The binder covers a surface made largely of loops on YqeC, a putative selenium-dependent hydroxylase accessory protein from Clostridia. A neighbouring methionine and tryptophan lie among prolines, threonines and charged side chains, with short stretches of helix completing the site.

The target sequence is: MMKIYDSSTDSFLKATGLEHLQAPVISIVGAGGKTSLIESLSEEYAFRKIRHGIFTTTHMWPVNDGNFRQTLGVVTASGKIGPPEEADVQTLIAERIPVLIEADGSRGLPCKAPEMWEPVLRPETTHVIGVLGASCLGGSVIESCHRPERVMDILKCGSEHRITAEDLVEIGSSPKGLRKNVKESQWYGLVINQVDNDFIYHEIQYIRKQLRQKGVEQLFFVRIKNK

The starting design, a three-helix minibinder of 81 residues, is: MSRRSRRDYSPPRRAAERVLREIVRAQRAGEDAARRGAAQAELVRLSQEANRLFDAMTPEEKREYVRNGEAIYARIEAAER

Computed backbone of the complex, before any changes:
Amino acid sequence: MMKIYDSSTDSFLKATGLEHLQAPVISIVGAGGKTSLIESLSEEYAFRKIRHGIFTTTHMWPVNDGNFRQTLGVVTASGKIGPPEEADVQTLIAERIPVLIEADGSRGLPCKAPEMWEPVLRPETTHVIGVLGASCLGGSVIESCHRPERVMDILKCGSEHRITAEDLVEIGSSPKGLRKNVKESQWYGLVINQVDNDFIYHEIQYIRKQLRQKGVEQLFFVRIKNK
Amino acid sequence: MSRRSRRDYSPPRRAAERVLREIVRAQRAGEDAARRGAAQAELVRLSQEANRLFDAMTPEEKREYVRNGEAIYARIEAAER
């Protein structure tokens, strides 16, 4: 039975094997709470007194300042952080500490597929985490997905199509989906976020089996508690 | 032929392929380690512009651009070699 990782009681760094890596460069793509996942991972690093960096190649809401946490970028008029200067990124990478990168925009929606120019992955990336929000299940593509036209193209469906667990498998495993531009040298893992207590165990087992058949060995079901 | 009114493309649709050409050039430049930092900065900027242009397209243009996107990208890649 696949475990649901609760951010208040469980360690995602441990579950992924990231905990003891000195300088992983972790790019987070997709939708369904990427910033919340970054914040949760950052809190795990800070609890362990591990210095780490955070930035985005797009725009992201700020992660609160704290000990051990170095967030790059300039706060814009909207309150979001934009991409940092390249020199600052190179300085951060050279410190040989964990780096968390929000590498894709989602407009706050639980699902997406990338456009031709997305994601903007840093070449230093060692780990890619794709994220999809379980809150999209049963919703229509047009209402639940950023880039709904790309999602419709991947799924071969119309805009009113209701999203299923099989659709999450397709989006999360497809080289036109969240695996886009992931190199063989890079670790890829899929996170299904926003999992509540009503998530059906049959869907978890189905999703896991189907993703393994498509070459996605690293699959995590996550619930991140809001503070 | 499924091409629709290319002459009637909205301004953002007309501009989108220019920006995509710049993206391909920046991706190529990033293959060279000496140019990688500048290329990455350019990719970030161009990606924001591409997003803005796509968001401003009509719904029909968005579907056309997505449907034809691989062919458009391949043509641009070949031309930039």
């Amino acid at each position: 039975m696949m475990k649901i990782y609760d951010s208040s009681t469980d360690s995602f760094l441990k579950a992924t094997g990231l905990e003891h890596l000195q300088a992983p460069v972790i790019s987070i793509v997709g939708a369904g709470g990427k910033t919340s996942l970054i914040e949760s991972l950052s809190e795990e690093y800070a609890f362990r007194k591990i210095r780490h960096g955070i930035f985005t190649t797009t725009h992201m809401w700020p992660v609160n300042d704290g000990n051990f946490r170095q967030t790059l970028g300039v706060v814009t008029a909207s309150g979001k952080i934009g991409p940092p200067e390249e020199a600052d990124v190179q300085t951060l990478i050279a410190e040989r500490i964990p780096v968390l990168i929000e590498a894709d925009g989602s407009r706050g929606l639980p699902c997406k597929a990338p456009e031709m120019w997305e994601p903007v992955l840093r070449p230093e990336t060692t780990h890619v985490i794709g994220v999809l929000g379980a809150s999209c299940l049963g919703g229509s593509v047009i209402e639940s997905c950023h880039r709904p036209e790309r999602v419709m193209d991947i799924l071969k469906c119309g805009s009113e199509h209701r999203i299923t667990a099989e659709d999450l498998v397709e989006i999360g495993s497809s080289p036109k989906g969240l695996r886009k531009n992931v190199k063989e040298s890079q670790w890829y893992g899929l996170v299904i976020n926003q999992v509540d207590n009503d998530f059906i165990y049959h869907e978890i087992q189905y999703i896991r089996k189907q993703l393994r058949q498509k070459g996605v060995e690293q699959l995590f079901f996550v619930r991140i508690k809001n503070k | 032929m499924s091409r629709r009114s290319r002459r009637d493309y909205s301004p953002p649709r007309r501009a989108a392929e220019r920006v995509l050409r710049e993206i391909v050039r920046a991706q190529r430049a990033g293959e060279d380690a000496a140019r990688r930092g500048a290329a990455q900065a350019e990719l970030v900027r161009l990606s924001q512009e591409a997003n803005r242009l796509f968001d401003a397209m009509t719904p029909e243009e968005k579907r056309e651009y997505v449907r034809n996107g691989e062919a458009i990208y391949a043509r641009i890649e070949a031309a930039e070699r």

All structures and shifts in binding described here are a computational model's predictions, not experimental observations.

At the start, binder helix 1 touches target Met116 and Trp117. Helix 2 runs from target Pro123 and Pro83 past Trp117 to Arg107 and Arg147, while helix 3 meets target Met116, Glu149, Arg150, Asp153 and Lys176. Each round is compared with the working design, meaning the best one so far.

Round 1 makes the change Ala50→Leu in helix 2, where the alanine rests against target Trp117. Predicted affinity falls, and the alanine stays. The variant has no reliable modelled placement, so its contacts are unknown. A plausible reading is that a methyl group lets the helix approach the indole ring closely, whereas leucine needs more room than is available.

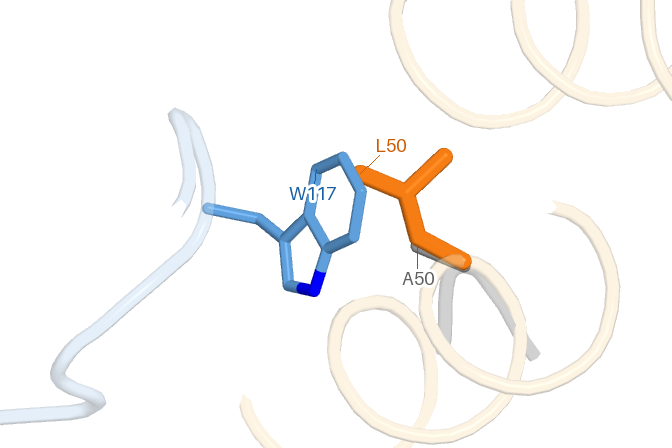
Ala50→Leu is overlaid on the earlier pose beside target Trp117, with the old side chain gray, the new one orange and the target blue. Only one of the repeated predictions is pictured each time, with dashes for its possible hydrogen bonds; a bond that most other predictions lack is treated as absent in the text.

Round 2 combines Gln40→Asn/Ser47→Val/Asn51→Gln along helix 2. Gln40 lies against target Arg122, Ser47 grazes target Trp117 and Val120, and Asn51 hydrogen-bonds to target Trp117 and Arg147. Computed binding goes down, and the set is dropped. How this variant sits is uncertain. Lengthening residue 51 could move its amide away from its partners, but the three effects cannot be separated.

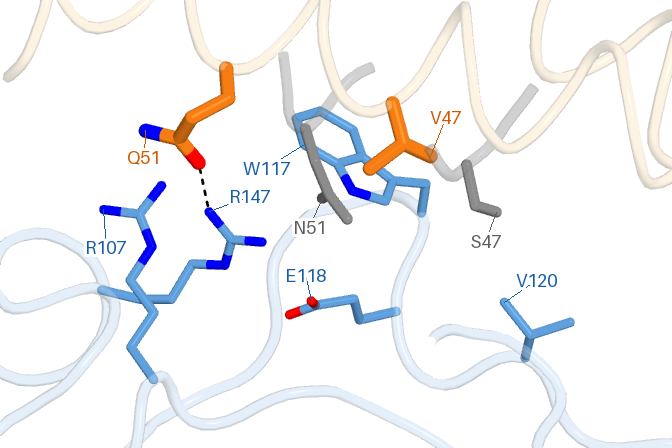
Asn51→Gln and Ser47→Val are shown with target Arg107, Trp117, Glu118, Val120 and Arg147.

In round 3, Asp55→His replaces a helix 2 residue that forms a salt bridge with target Arg107. Predicted binding is reduced, so Asp55 remains. No dependable pose emerges, but a mostly neutral histidine would be expected to make a poorer partner for arginine than a carboxylate does.

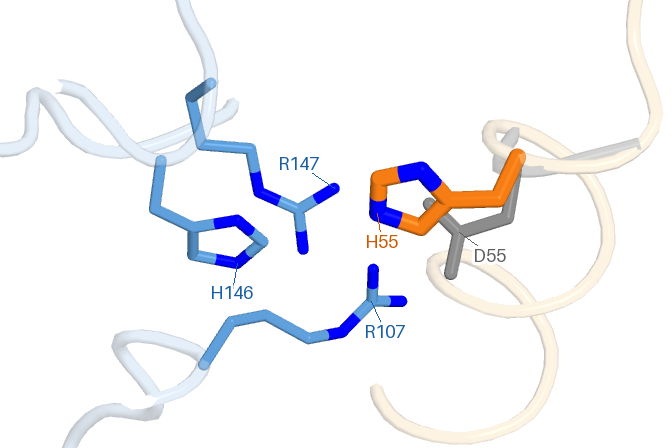
Asp55→His is laid onto the earlier pose near target Arg107, His146 and Arg147.

Round 4 tries Val44→His/Tyr65→Leu/Tyr73→Leu. Val44 in helix 2 touches target Pro83, and both tyrosines, in helix 3, lean on target Met116. Predicted affinity rises, and all three changes enter the working design. His44 keeps the Pro83 contact and adds target Thr58, while both leucines stay against Met116. Leucine may fit around the flexible methionine more easily than tyrosine, although this round alone cannot assign the credit.

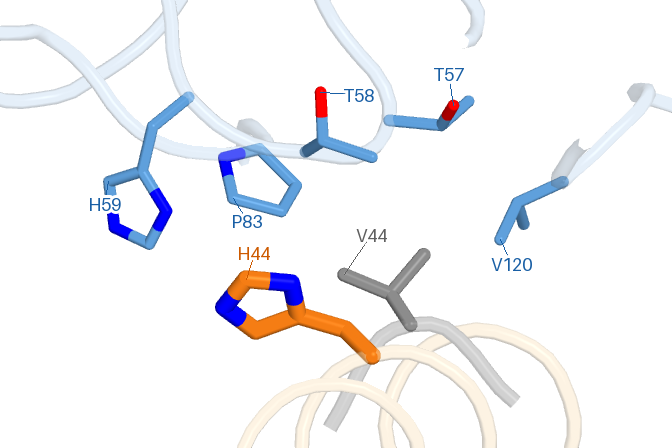
Val44→His appears among target Thr57, Thr58, His59, Pro83 and Val120.

Round 5 introduces Arg36→Phe near the beginning of helix 2, where the arginine lies against target Pro123. Predicted affinity decreases sharply, and the arginine is retained. The variant cannot be placed with confidence. Aromatic rings often pair well with proline, so the result may mean that this edge of the interface needs arginine's flexibility or charge.

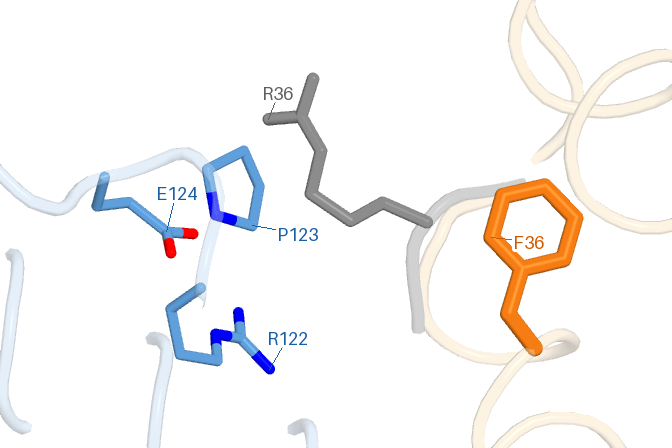
Arg36→Phe is superimposed on the earlier pose with target Arg122, Pro123 and Glu124.

Round 6 applies Gln48→Ile/Phe54→Tyr/Lys62→Glu. In helix 2, Gln48 touches target His59 and Phe54 meets target Glu115 and Trp117; in helix 3, Lys62 contacts target Glu149. Computed binding goes down, and none is kept. The new contacts are unresolved. Placing a glutamate beside Glu149 could cause repulsion, though either of the other changes might also contribute.

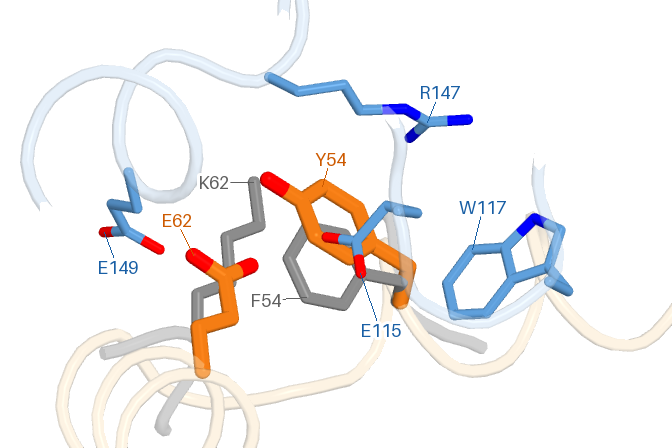
Phe54→Tyr and Lys62→Glu are drawn with target Glu115, Trp117, Arg147 and Glu149.

Round 7 makes the single change Lys62→His at that same contact with target Glu149. Predicted binding is improved, and His62 is carried forward. The histidine still touches Glu149, and the differences appear along helix 2. Binder Leu43 and Ser47 settle against target Val120 and Trp117, respectively, while Gln40 leaves target Arg122 and Asn51 loses its hydrogen bond to Trp117. This suggests a small shift of the binder, but the contacts do not clearly explain the gain.

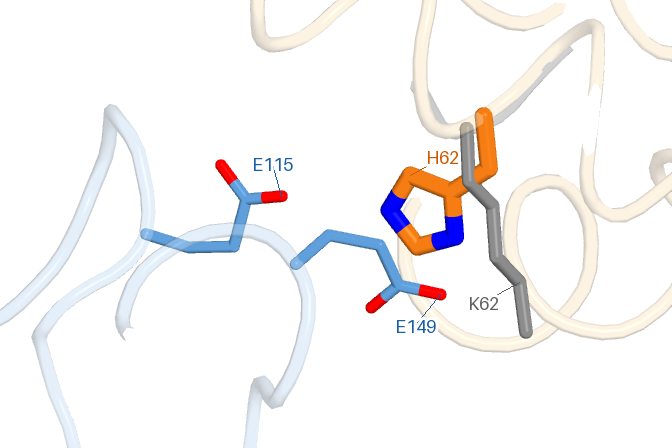
Lys62→His is shown beside target Glu115 and Glu149.

Round 8 tests Ile23→Val/Ser47→Ala/His62→Gln, one change per helix. Ile23 and Ser47 both touch target Trp117, and His62 touches target Glu149. Predicted affinity decreases, leaving the working design as it is. Val23 has no lasting contact, and Ala47 and Gln62 only brush their partners. Looser packing at these sites probably outweighs the return of the Gln40 contact with target Arg122 and the Asn51 hydrogen bond to Trp117.

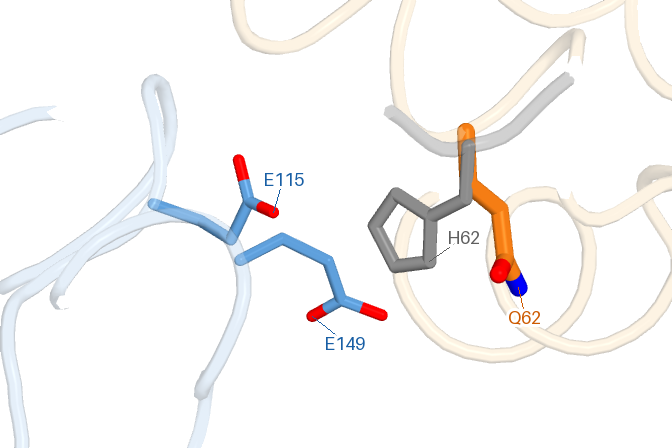
His62→Gln is seen with target Glu115 and Glu149.

In round 9, His44→Val restores the starting residue where histidine touches target Thr58 and Pro83. Predicted binding is essentially unchanged, and the working design keeps His44. Valine holds only Pro83; elsewhere, binder Gln40 and Asn51 gain packing against target Arg122 and Trp117, while Leu43 leaves target Val120. Since histidine appears dispensable, the gain in round 4 probably comes from one or both leucines.

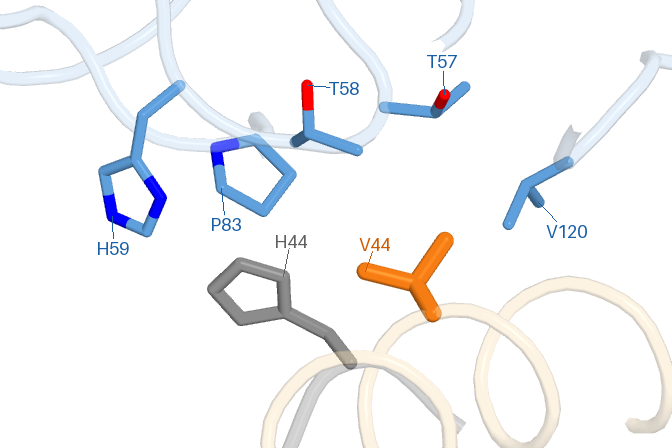
His44→Val is pictured with target Thr57, Thr58, His59, Pro83 and Val120.

Round 10 places Ala16→Leu in helix 1, where alanine makes no consistent contact with the target. Predicted affinity increases greatly, and Leu16 joins the working design. The leucine reaches target Trp117 as binder Leu20 and Ile23 lose contact with that ring. In helix 2, Gln40 gains target Arg122 and Pro123, His44 gains target Thr57, and Leu43 releases target Val120. The longer nonpolar side chain likely covers indole surface that alanine cannot reach.

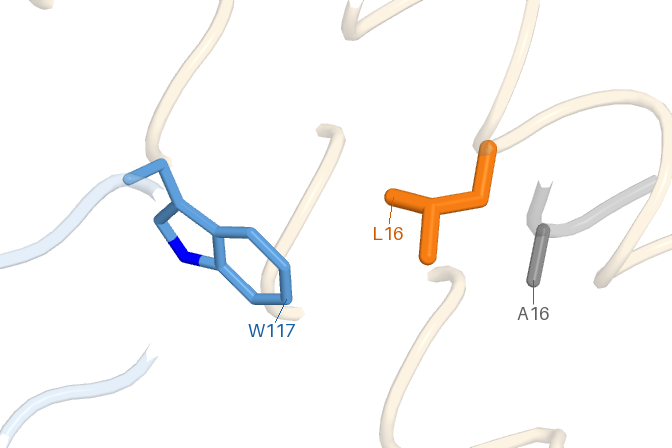
Ala16→Leu is shown next to target Trp117.

Round 11 makes the change Phe54→Asp, where the ring now lies against target Glu115, Trp117 and Arg147. Computed binding goes down steeply, and Phe54 stays. Aspartate still touches Trp117 and forms a salt bridge with Arg147, but it brings a negative charge close to Glu115. The backbone hydrogen bond between binder Leu65 and target Arg150 also disappears. The new ion pair apparently cannot repay the repulsion and the loss of a broad nonpolar face.

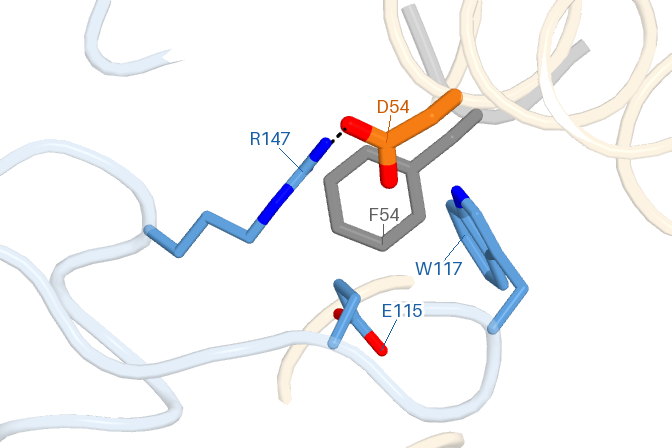
Phe54→Asp is drawn among target Glu115, Trp117 and Arg147.

Round 12 tries Leu16→Trp at the helix 1 contact with target Trp117. There is a large fall in predicted affinity, so leucine is retained. The tryptophan touches both target Met116 and Trp117, but binder Leu20, Phe54 and Val66 lose their respective contacts with target Met116, Arg147 and Arg150. Taken with the alanine result, this suggests a preferred size: long enough to reach the target without pushing neighbours away.

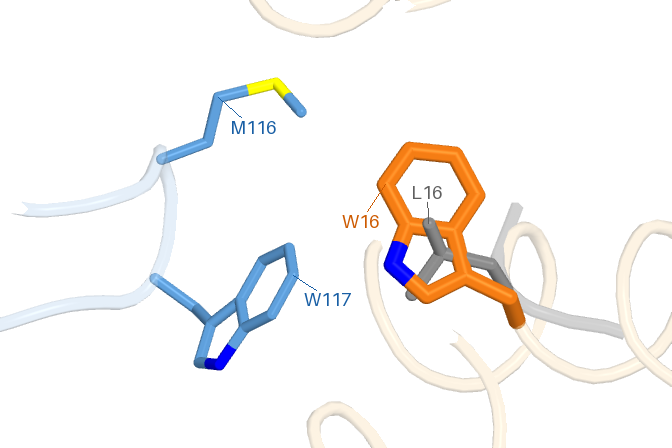
Leu16→Trp appears with target Met116 and Trp117.

Round 13 combines Gln48→Arg/Asn51→Glu/Gly69→Pro. Gln48 touches target Thr58 and hydrogen-bonds to target His59, Asn51 hydrogen-bonds to target Trp117 and Arg147, and Gly69 in helix 3 skims target Met116. Predicted binding is greatly reduced, and the set is discarded.

Arg48 keeps the His59 bond but loses Thr58. Glu51 keeps the Trp117 bond and forms salt bridges with target Arg107 and Arg147, yet sits near the negative charge of target Glu118. Pro69 contacts target Met116 and Arg150, while binder Leu16, Phe54 and Val66 lose target Trp117, Arg147 and Asp153, respectively. Charge repulsion and a proline distorting the helix are both plausible causes, and neither is isolated.

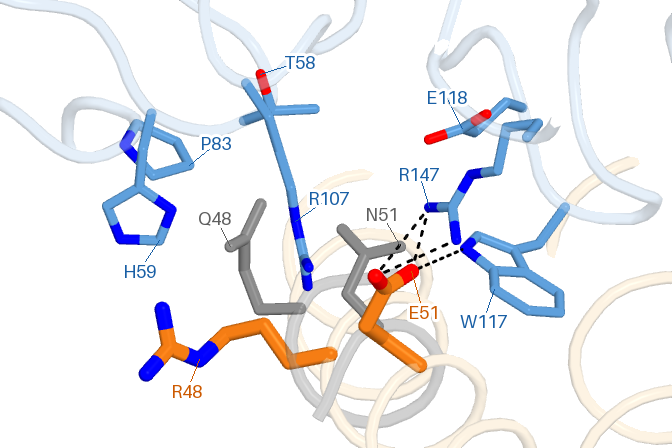
Asn51→Glu and Gln48→Arg are shown with target Thr58, His59, Arg107, Trp117, Glu118 and Arg147.

Round 14 introduces Arg36→Trp/Ser47→Val/His62→Tyr. Arg36 rests on target Pro123, Ser47 lightly touches target Trp117 and Val120, and His62 meets target Glu149. Predicted affinity falls a long way, and nothing is carried forward. The model settles on no trustworthy arrangement. The result echoes the aromatic substitution at binder position 36 in round 5, although the other two changes may share responsibility.

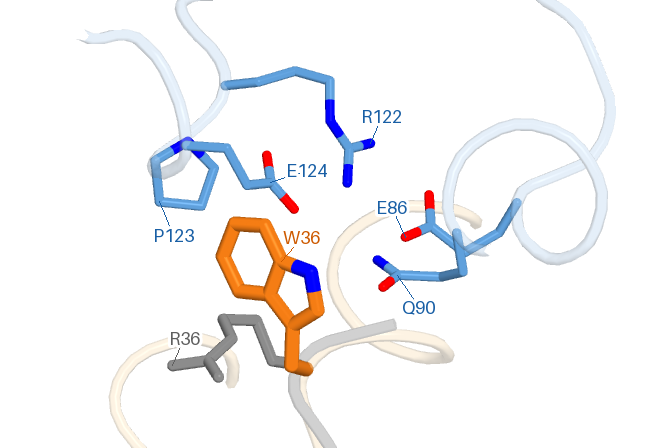
Arg36→Trp is pictured near target Glu86, Gln90, Arg122, Pro123 and Glu124.

In round 15, His62→Lys returns the starting residue to the contact with target Glu149. Computed binding goes down markedly, and histidine stays. Lysine still touches Glu149, but binder Phe54 loses target Arg147 and Leu65 loses its backbone hydrogen bond to target Arg150. As in round 7, histidine is favored despite lysine's complementary charge, perhaps because it lets the surrounding residues seat better.

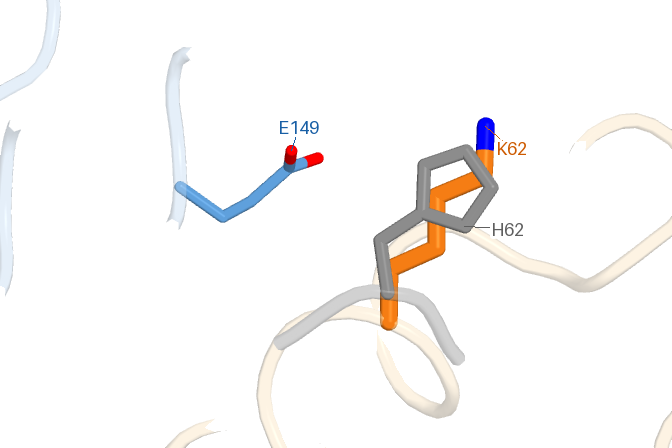
His62→Lys is drawn beside target Glu149.

Round 16 tests Asn51→Trp, replacing the amide that hydrogen-bonds to target Trp117 and Arg147. Predicted affinity decreases substantially, so Asn51 remains. The tryptophan spreads across target Glu115, Trp117, Glu118 and Arg147 but makes neither hydrogen bond. Binder Glu70 gains a salt bridge with target Lys176, while His44 and Gln48 lose packing against target Thr57 and His59, and Leu65 loses its bond to target Arg150. Bulk seems a poor substitute for a small, well-placed polar group here.

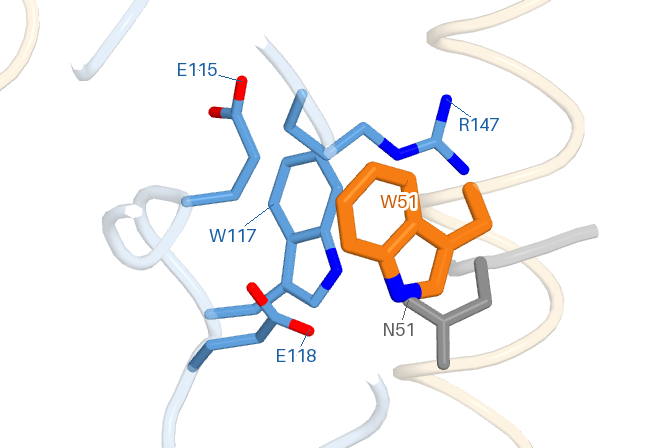
Asn51→Trp is seen among target Glu115, Trp117, Glu118 and Arg147.

Round 17 applies Leu65→Trp in helix 3, where leucine touches target Met116 and bonds through its backbone to target Arg150. Predicted binding is much reduced, and leucine is kept. Trp65 gives up both interactions to lie against and hydrogen-bond with target Glu115. Binder Val66 loses target Arg150 and Asp153, and Phe54 loses target Arg147. Binder Leu20 gains target Trp117, and Glu70 pairs with target Lys176 but also approaches the like-charged Asp153. The large ring probably displaces helix 3.

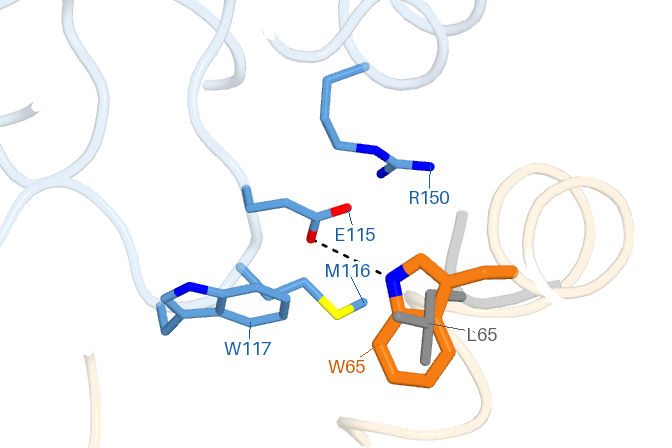
Leu65→Trp is shown with target Glu115, Met116, Trp117 and Arg150.

Round 18 makes the change His44→Tyr, where histidine lies against target Thr57 and Pro83. Predicted affinity stays about level, and His44 is retained. Tyrosine keeps both contacts, reaches target Val120 and Arg122, and hydrogen-bonds to the arginine. Together with the valine result, this points to a tolerant position where added contacts bring little net benefit.

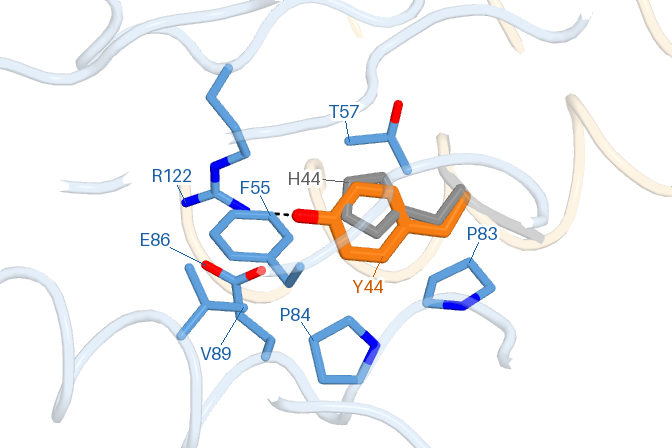
His44→Tyr appears with target residues including Thr57, Pro83, Glu86 and Arg122.

The best design overall is the working design from round 10, which differs from the start by Ala16→Leu/Val44→His/Lys62→His/Tyr65→Leu/Tyr73→Leu. Its predicted binding is greatly improved over the start, and its interface is modelled with confidence.

Its sequence is: MSRRSRRDYSPPRRALERVLREIVRAQRAGEDAARRGAAQAELHRLSQEANRLFDAMTPEEHRELVRNGEAILARIEAAER

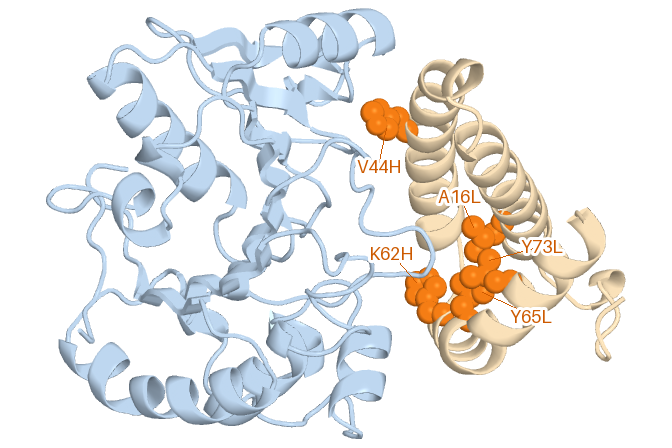
The whole complex shows the target in pale blue and the binder in pale orange, with side chains that differ from the start as orange spheres.

The predictions favor a binder that surrounds target Met116 and Trp117 with closely fitted nonpolar side chains. Binder Leu16, Ala50 and Phe54 cover the tryptophan, with a medium aliphatic residue preferred at 16, a small one at 50 and a nonpolar ring at 54. Binder Leu20, Leu65 and Leu73 cover the methionine, although the benefit of the latter two is only seen jointly. Beside them, binder Val66 rests on target Glu149, Arg150 and Asp153.

Around this core, the predictions favor binder Asn51 for its hydrogen bonds to target Trp117 and Arg147, His62 against target Glu149, and Arg36 against target Pro123. Aspartate is preferred to histidine at binder position 55, though its salt bridge is not among the best design's main contacts. Binder Gln40 and Gln48 contact the target's loops but are never varied alone, and position 44 accepts valine, histidine or tyrosine about equally.

The changes to avoid, by these predictions, are tryptophan at binder positions 16, 51 or 65, leucine at 50, an aromatic ring at 36, aspartate at 54 and lysine at 62, with proline in helix 3 also suspect. On this surface, an added contact or salt bridge tends to be disfavored when it comes at the cost of the fit around target Met116, Trp117, Arg147 and Arg150.